# Mutating an antibody Fv against a bacterial hemagglutinin

Our target was hemagglutinin from Gammaproteobacteria, possibly a single domain of it: MKEFLTQPGFGAQIKNSTQKTSQIYQGQSVYKANNNIGQVIKKGDQLYLDGQHKNHLEVFDNKGKFKAVLNLDGTVNQPKTDAAKGRKL

We started from this Fv, its heavy (H:) and light (L:) chains each numbered sequentially: VH: QVQLVQSGAEVKKPGSSVKVSCKASGGTLSNSNIHWVRQAPGQGLEWMGIINVTKGHTYYNQRFKGRVTITADESTSTAYMELSSLRSEDTAVYYCARVDLRHETGEYFDVWGQGTLVTVSS VL: DIVMTQTPLSLSVTPGQPASISCRSSQSLVENRGKNDLHWYLQKPGQSPQLLIYEASNRFSGVPDRFSGSGSGTDFTLKISRVEAEDVGVYYCMQTDETPFTFGQGTKLEIK

Structure prediction before any mutation:
Amino acid sequence: MKEFLTQPGFGAQIKNSTQKTSQIYQGQSVYKANNNIGQVIKKGDQLYLDGQHKNHLEVFDNKGKFKAVLNLDGTVNQPKTDAAKGRKL
Amino acid sequence: QVQLVQSGAEVKKPGSSVKVSCKASGGTLSNSNIHWVRQAPGQGLEWMGIINVTKGHTYYNQRFKGRVTITADESTSTAYMELSSLRSEDTAVYYCARVDLRHETGEYFDVWGQGTLVTVSS
Amino acid sequence: DIVMTQTPLSLSVTPGQPASISCRSSQSLVENRGKNDLHWYLQKPGQSPQLLIYEASNRFSGVPDRFSGSGSGTDFTLKISRVEAEDVGVYYCMQTDETPFTFGQGTKLEIK
């Protein structure tokens, strides 16, 4: 997560618009969005960097319902989004 | 003020399991993470794992993965840690510790249990 | 894993004199909003650990103001301005930046 947050572009957007929470999911800290980020992430949404491969973000709403998987450039990863359907945070 | 009260000391044989309880007194474990930390005699502190009491999410230090199970019962305000396949090296004081999630930041332990001595000997 | 290194491992102090304990991490503990995920605990003889300082520099409720924490990134310090007999015990730093969470080896403080 920290390495991603130091990257320009989407990494910088996430860094500047989220805060680290005390919630741990699959060994990763959960971050909460303080404002809308792009078209997918809304204020109050929760996200974490995938712990296994660290190559995508999983996004959940403020109630922990799964929304989408994003690539690290901010684009939707549709195959991983379809595979993650029904996850809860 | 919330206190964490742990189950009593145990003497176990190698190869057996132990389950230590951690009950909140003067409050609940709602909106809490419970961590488990152990301390071998004369040694430092070692983090074992975490549970989010309400959501049931767990994560274990990989050093203990496969031997440690952490559970919680929100209705009784009690968390549990079970360590299986005990060895003499598992002789330690086992602590539970609370993080109050109502503060939204920081994974620091504001309340600790009194500790539970587990002795593993043949 | 993040390695936490405390120095010294043992400290003998005349009452009323200052004490200083160093904690160094193998990687930065600063999170994206500028907080340091570093906490200090004291374990008095025969007792459970107790929180002294959270997020590098914040004194926990009820902790005397002779205790202070400082530092950022990889280097952190706990200071006791005037050591008292009740300060005897083992001091631990702990990182909560990434799992597994890890402690320093501890610094034993004694009165001479």

Every structure and change in binding here was computed, not measured.

## Trial 1: L:Glu31→Asp

We began in CDR-L1, shortening a glutamate that rested against target Lys20. Following L:Glu31→Asp, predicted binding was essentially unaltered, and the starting design remained our baseline. Aspartate still reached Lys20, so the extra length seemed dispensable.

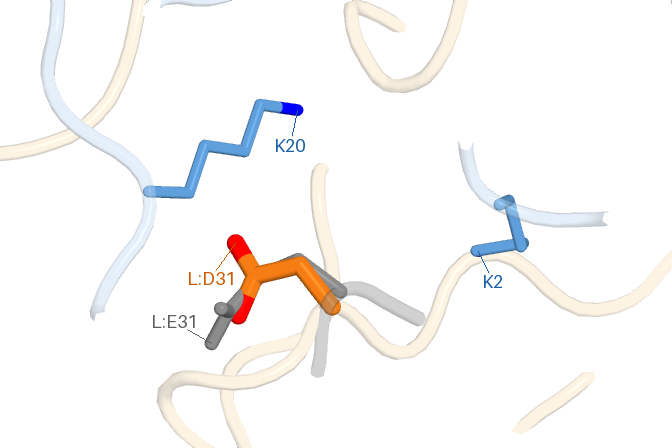
L:Glu31→Asp, with the old side chain gray, the new one orange, and target Lys2 and Lys20 blue. Only one of the repeated predictions is pictured each time, with dashes for its possible hydrogen bonds; the text counts only contacts that most of the models share.

## Trial 2: L:Asn32→Ser

Next door, L:Asn32 touched target Leu5, Lys15 and Tyr31, and hydrogen-bonded to Thr18 and the backbones of Lys15 and Thr18. Introducing serine lowered predicted affinity, so asparagine stayed. The variant could not be placed reliably; perhaps serine was too short to sustain that network.

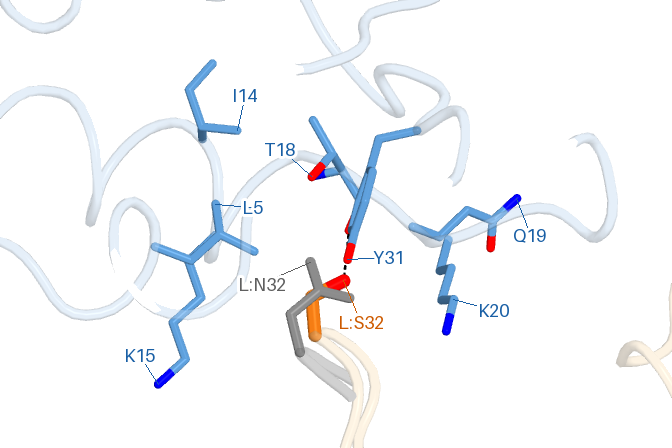
L:Asn32→Ser amid target Leu5, Lys15, Thr18 and Tyr31.

## Trial 3: L:Ser28→Thr

L:Ser28 hydrogen-bonded to target Lys2 through its own backbone. Our calculations indicated that threonine was roughly neutral toward complex formation, and the baseline stood. The bond survived, presumably because it did not involve the binder's side chain.

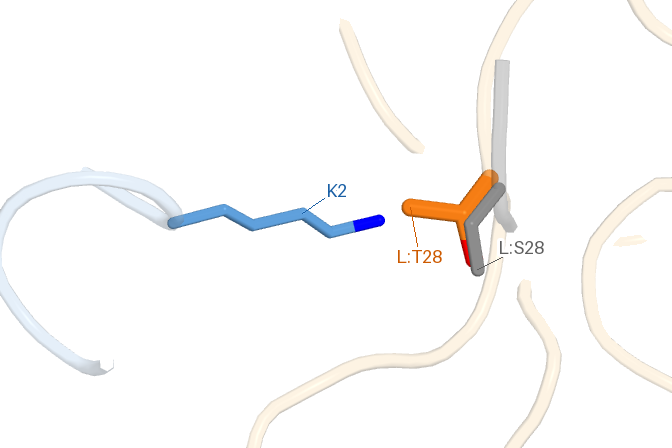
L:Ser28→Thr beside target Lys2.

## Trial 4: H:Ser32→Tyr and H:Glu107→Ile

Over on the heavy chain, H:Ser32 in CDR-H1 had no stable target contact, while H:Glu107 in CDR-H3 grazed target Ser22. Following both mutations, predicted binding was enhanced, and the pair entered the baseline.

Tyrosine found no lasting partner, but isoleucine settled against target Ser22 and Ile24. Elsewhere, L:Thr99 gained contact with target Gly27, and H:Asn33 lost its hydrogen bond to Ser22's backbone. A nonpolar side chain may have suited this loop better than a charge, though the trial did not separate the mutations.

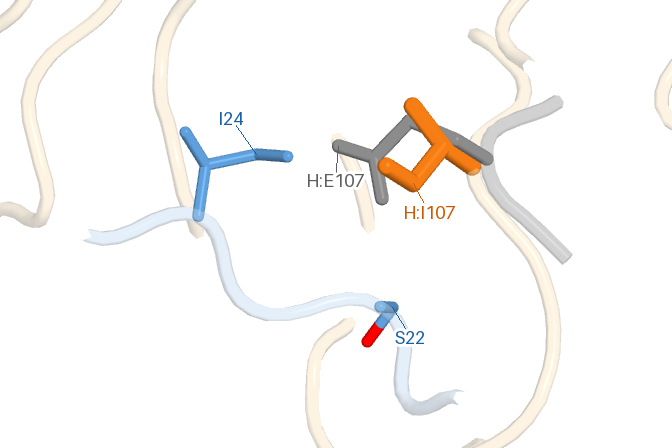
H:Glu107→Ile with target Ser22 and Ile24.

## Trial 5: H:Gly106→Leu

The neighboring glycine only brushed target Ser22. Introducing H:Gly106→Leu raised predicted affinity, and we carried it forward.

Yet leucine, too, hardly met Ser22. The H:Glu104 backbone gained a hydrogen bond to that serine, while H:Ile107 and L:Phe101 lost contact with target Ile24. Leucine's own contacts did not explain the gain; replacing a flexible glycine may have steadied CDR-H3.

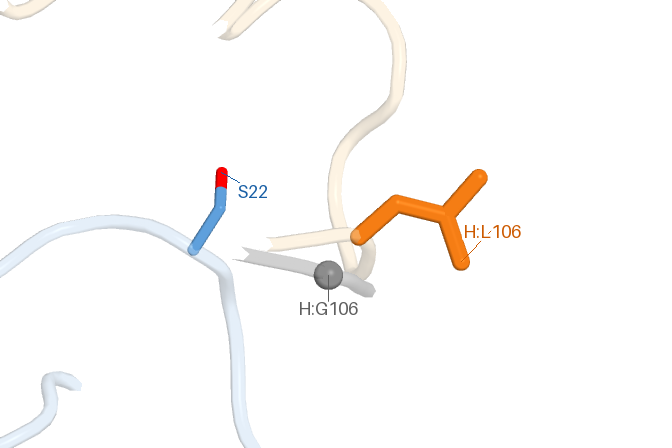
H:Gly106→Leu near target Ser22.

## Trial 6: H:Lys55→Trp

In CDR-H2, H:Lys55 lay against target Leu89 and hydrogen-bonded to its backbone. Our calculations indicated that tryptophan disfavored complex formation, so we kept lysine. The ring merely skimmed target Lys88 and Leu89, and the bond disappeared. A slender, flexible donor probably reached that backbone more easily.

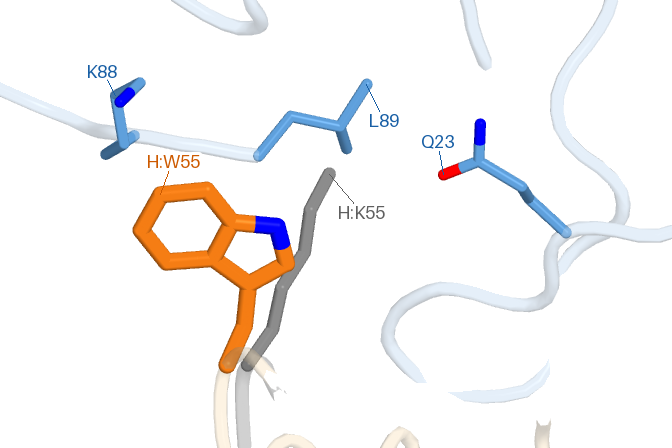
H:Lys55→Trp with target Gln23, Lys88 and Leu89.

## Trial 7: H:Tyr32→Ser and H:Thr54→Ser

Neither H:Tyr32 nor H:Thr54, in CDR-H2, touched the target consistently. With serine at both positions, predicted binding was about the same, and the baseline stood.

The serines made no stable contact either, although H:His103 gained a backbone hydrogen bond to target Ser22, and L:Thr99 and L:Phe101 met target Ile24. Notice that the tyrosine was removed without apparent cost, which pointed to isoleucine as the likelier contributor in trial 4.

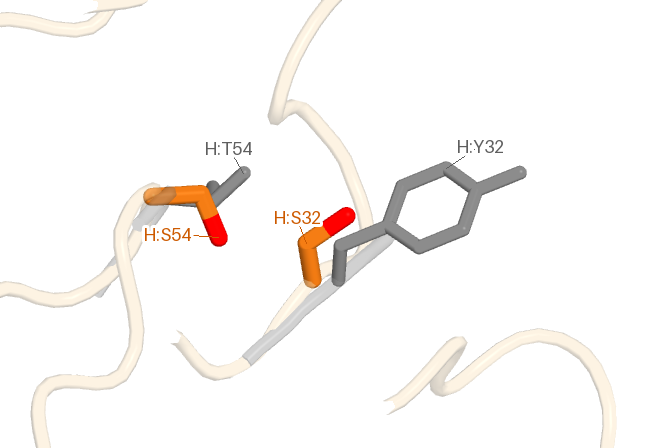
H:Tyr32→Ser and H:Thr54→Ser, with no target residue near enough to draw.

## Trial 8: H:Lys55→Asn and L:Thr99→Phe

H:Lys55 touched target Leu89, and L:Thr99 in CDR-L3 touched target Gly27, each hydrogen-bonding to its partner's backbone. Introducing asparagine and phenylalanine sharply lowered predicted affinity, and neither was kept.

No dependable bound structure emerged. Asparagine had less reach than lysine, and phenylalanine lacked threonine's hydroxyl, so either bond may have suffered, but we could not divide the blame.

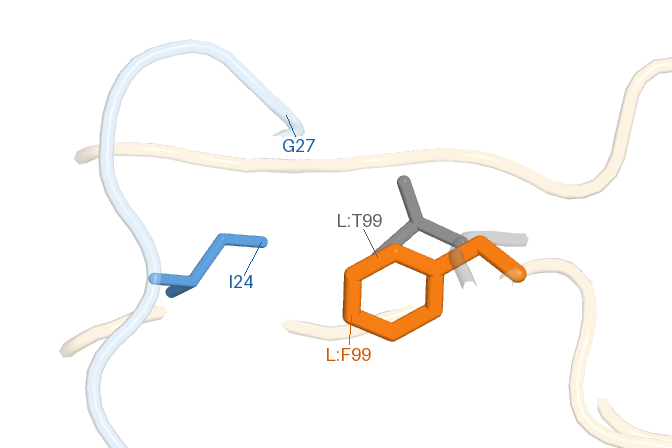
L:Thr99→Phe beside target Ile24 and Gly27.

## Trial 9: H:Asn52→Asp

H:Asn52, in CDR-H2, had no persistent partner on the target. In our calculations, aspartate was about neutral toward complex formation, leaving the baseline unchanged. It found no partner either, so the added charge probably sat too far away to matter.

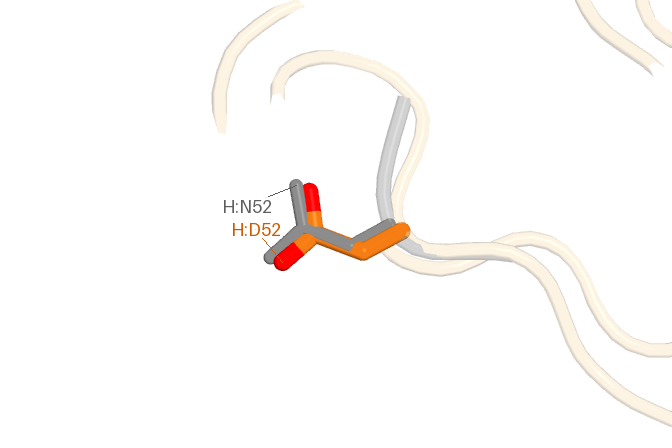
H:Asn52→Asp, with no target residue within drawing range.

## Trial 10: L:Asp97→Gln

Now for a charge that did have partners. L:Asp97 in CDR-L3 leaned on target Lys2 and formed salt bridges with Lys2 and Lys20. Following L:Asp97→Gln, predicted binding was reduced, and aspartate stayed.

Its backbone hydrogen bond to Lys20 persisted, and the L:Thr96 backbone added another, but the salt bridges and the packing against Lys2 vanished. A neutral amide apparently could not replace a negative charge between these lysines.

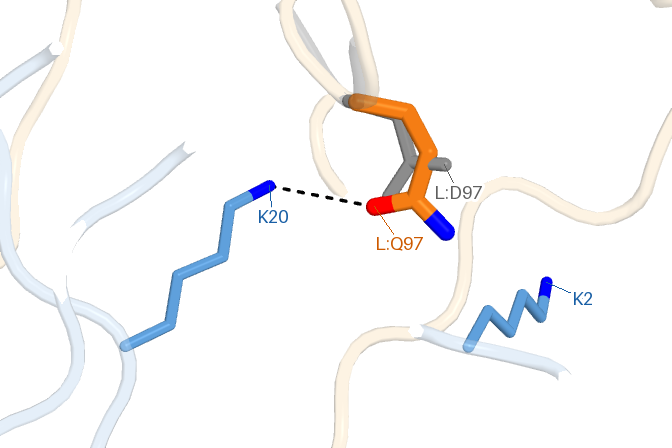
L:Asp97→Gln with target Lys2 and Lys20.

## Trial 11: H:His57→Val and H:Thr105→Tyr

H:His57 in CDR-H2 contacted target Tyr25 and Leu89, while H:Thr105 in CDR-H3 skimmed target Gln19 through Ser22. Introducing valine and tyrosine lowered predicted affinity, so we dropped both.

Tyrosine lay against Gln19 and Thr21, whereas valine held Tyr25 but lost Leu89. That loss may have outweighed the new packing, although neither mutation was tested alone.

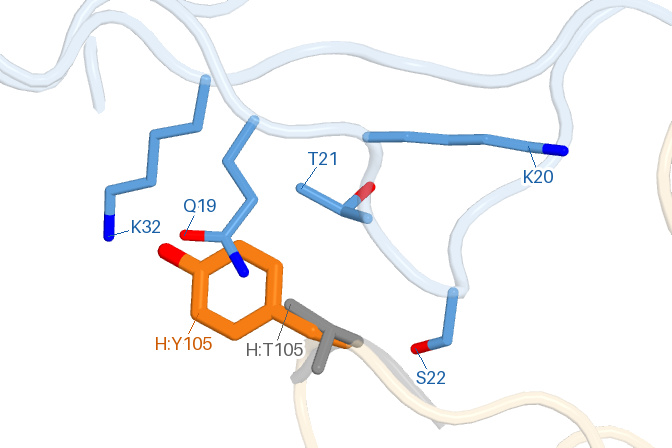
H:Thr105→Tyr alongside target Gln19, Lys20, Thr21 and Ser22.

## Trial 12: H:Tyr59→Arg and L:Asn32→Val

H:Tyr59 in CDR-H2 covered target Gln26 and Gly27, and L:Asn32 held its hydrogen bonds to target Lys15 and Thr18. Our calculations indicated that arginine and valine together strongly disfavored complex formation, and the baseline stood. Without a trustworthy bound structure, we could only suspect that both aromatic packing and polar bonding had been disrupted.

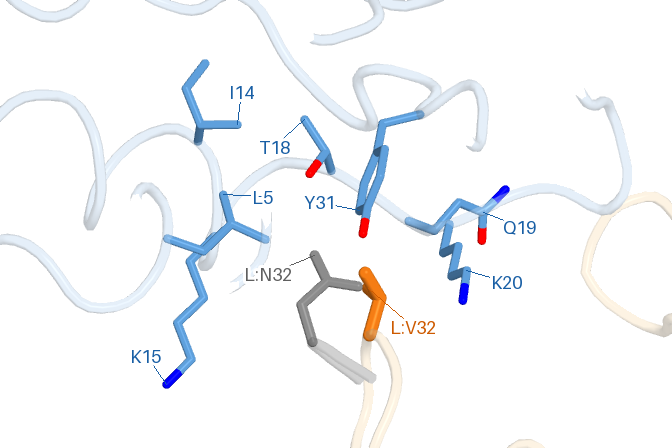
L:Asn32→Val laid onto the earlier design's pose, near target Leu5, Lys15, Thr18 and Tyr31.

## Trial 13: L:Asn32→Val

Here the same asparagine, bonded to target Lys15 and Thr18, changed alone. Following L:Asn32→Val, predicted binding was reduced, so asparagine again stayed.

Valine touched target Lys2, Leu5 and Lys15 but made no hydrogen bonds. L:Arg33 also lost its bond to target Asn16's backbone, and L:Asp97 its packing against Lys2. Nonpolar contact seemed a poor substitute for the amide's network. The steeper fall in trial 12 suggested that H:Tyr59→Arg had added harm there.

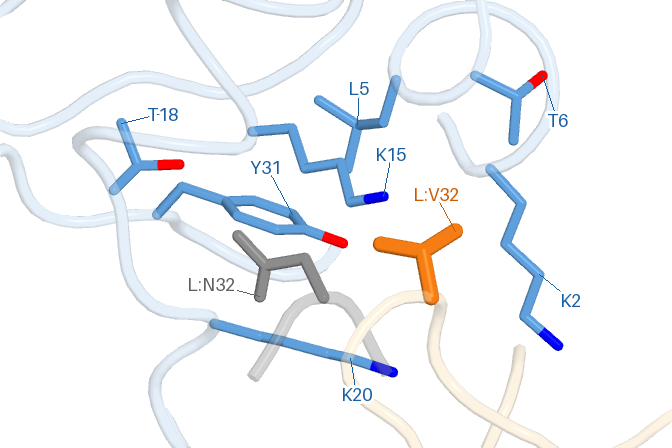
L:Asn32→Val among target Lys2, Leu5, Lys15 and Thr18.

## Trial 14: H:Glu104→Arg and L:Asn32→Tyr

H:Glu104 in CDR-H3 formed a salt bridge with target Lys32 and bonded through its backbone to Ser22. It changed together with L:Asn32, the partner of target Lys15 and Thr18. Introducing arginine and tyrosine greatly lowered predicted affinity, and we kept neither.

Arginine retained the Ser22 bonds and touched target Thr21, but brought positive charge close to Lys32. Tyrosine bonded to the target backbone at Thr18, Gln19 and Lys20, giving up the bonds to Lys15 and the Thr18 side chain. Packing against target Ile24 returned, while L:Arg33 and L:Asp97 lost hydrogen bonding. Repulsion, a displaced network or both could have been responsible.

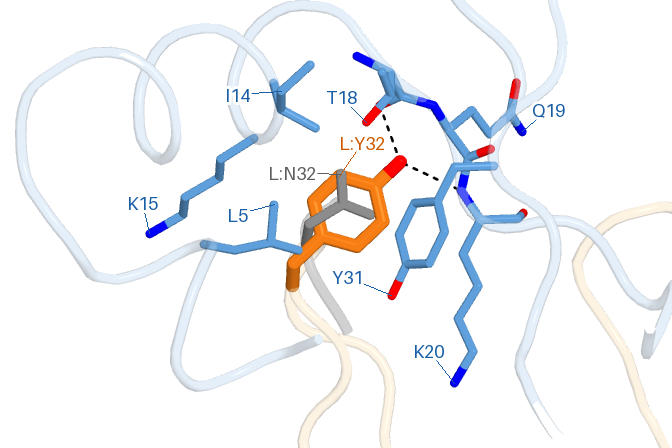
L:Asn32→Tyr with target Lys15, Thr18, Gln19, Lys20 and Tyr31.

## Trial 15: H:His57→Trp and L:Thr99→Leu

Recall that H:His57 spanned target Tyr25 and Leu89, and L:Thr99 bonded to target Gly27's backbone. Our calculations indicated that tryptophan and leucine together heavily disfavored complex formation, so the baseline held.

Tryptophan kept only Tyr25. Leucine touched target Ile24 and Gly27 without the hydrogen bond, and H:Ile50 lost Ile24. New backbone bonds from H:His103 and L:Thr96 apparently did not compensate. Losing Leu89 or threonine's hydroxyl echoed earlier pairs, but neither cause was isolated.

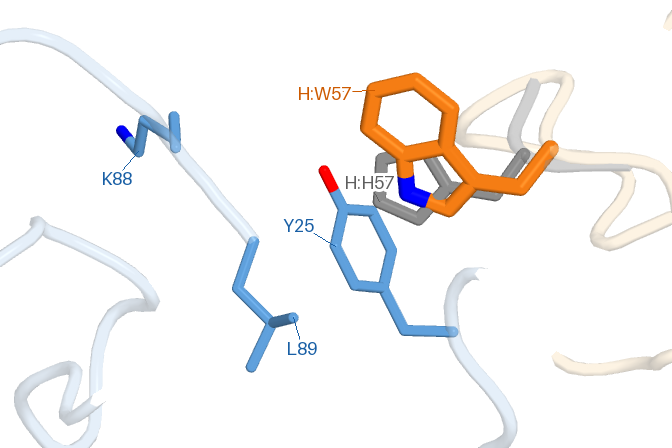
H:His57→Trp near target Tyr25, Lys88 and Leu89.

## Trial 16: H:Glu104→Leu and L:Val30→Tyr

H:Glu104 paired with target Lys32, while L:Val30 in CDR-L1 bonded through its backbone to target Lys2. Following the mutations to leucine and tyrosine, predicted binding was much reduced, and both were discarded.

Both positions kept their backbone bonds, and H:His103 gained one, but the salt bridge was gone. H:Leu101, L:Asn32 and L:Arg33 also lost contacts with target Ser22, Tyr31 and Asn16, respectively. The missing charge plausibly mattered, though tyrosine's bulk may also have disturbed CDR-L1.

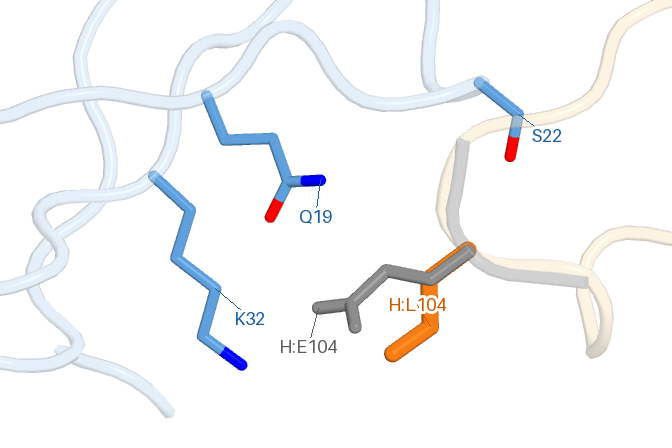
H:Glu104→Leu with target Gln19, Ser22 and Lys32.

## Trial 17: H:Lys55→Trp and L:Arg33→Leu

H:Lys55 bonded to target Leu89, while L:Arg33 in CDR-L1 touched target Gln19 and bonded to the backbones of Lys15, Asn16 and Thr18. Introducing tryptophan and leucine lowered predicted affinity, and the baseline stood.

The replacements still touched Leu89 and Gln19, but those hydrogen bonds disappeared, a likely cost despite a new bond from the L:Thr96 backbone to target Lys20. Since tryptophan alone had already hurt, leucine's share remained uncertain.

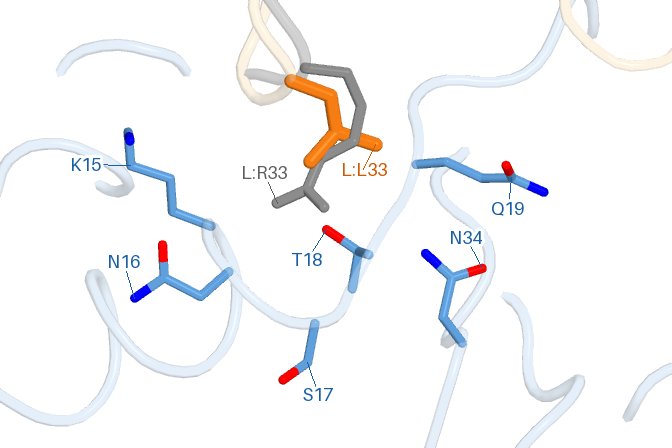
L:Arg33→Leu beside target Lys15, Asn16, Thr18 and Gln19.

## H:Ser32→Tyr, H:Gly106→Leu and H:Glu107→Ile together

The best design came from trial 5 and carried these three mutations. It was predicted to bind far better than the start, with moderate confidence in its modelled interface.

Its sequence was: VH: QVQLVQSGAEVKKPGSSVKVSCKASGGTLSNYNIHWVRQAPGQGLEWMGIINVTKGHTYYNQRFKGRVTITADESTSTAYMELSSLRSEDTAVYYCARVDLRHETLIYFDVWGQGTLVTVSS VL: DIVMTQTPLSLSVTPGQPASISCRSSQSLVENRGKNDLHWYLQKPGQSPQLLIYEASNRFSGVPDRFSGSGSGTDFTLKISRVEAEDVGVYYCMQTDETPFTFGQGTKLEIK

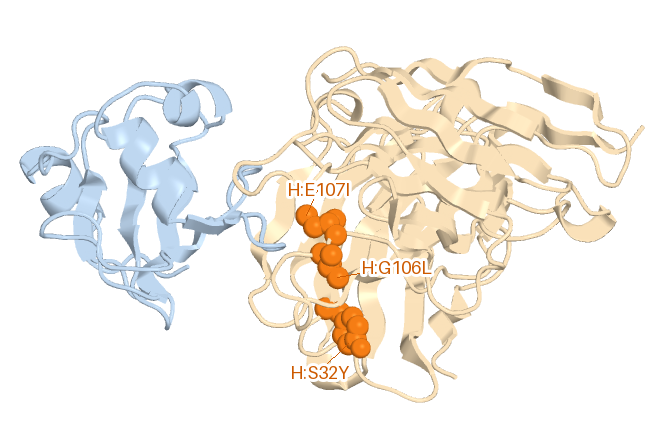
The whole final complex, with the target pale blue, the binder pale orange, and side chains that differ from the start as orange spheres.

So what did this target want? The predictions favored polar side chains that fitted its exposed backbone. The clearest cases were L:Asn32 at target Lys15 and Thr18, and H:Lys55 at target Leu89. They also favored acids facing its lysines: L:Asp97 at target Lys2 and Lys20, and probably H:Glu104 at target Lys32. Paired mutations gave more tentative support to hydrogen bonding by L:Thr99 and L:Arg33, and to the rings of H:His57 and H:Tyr59.

The room for improvement appeared to lie in CDR-H3 near target Ser22, with nonpolar H:Leu106 and probably H:Ile107. Elsewhere, the predictions argued against removing or reversing a paired charge, and against trading a well-placed hydrogen bond for bulk or nonpolar contact.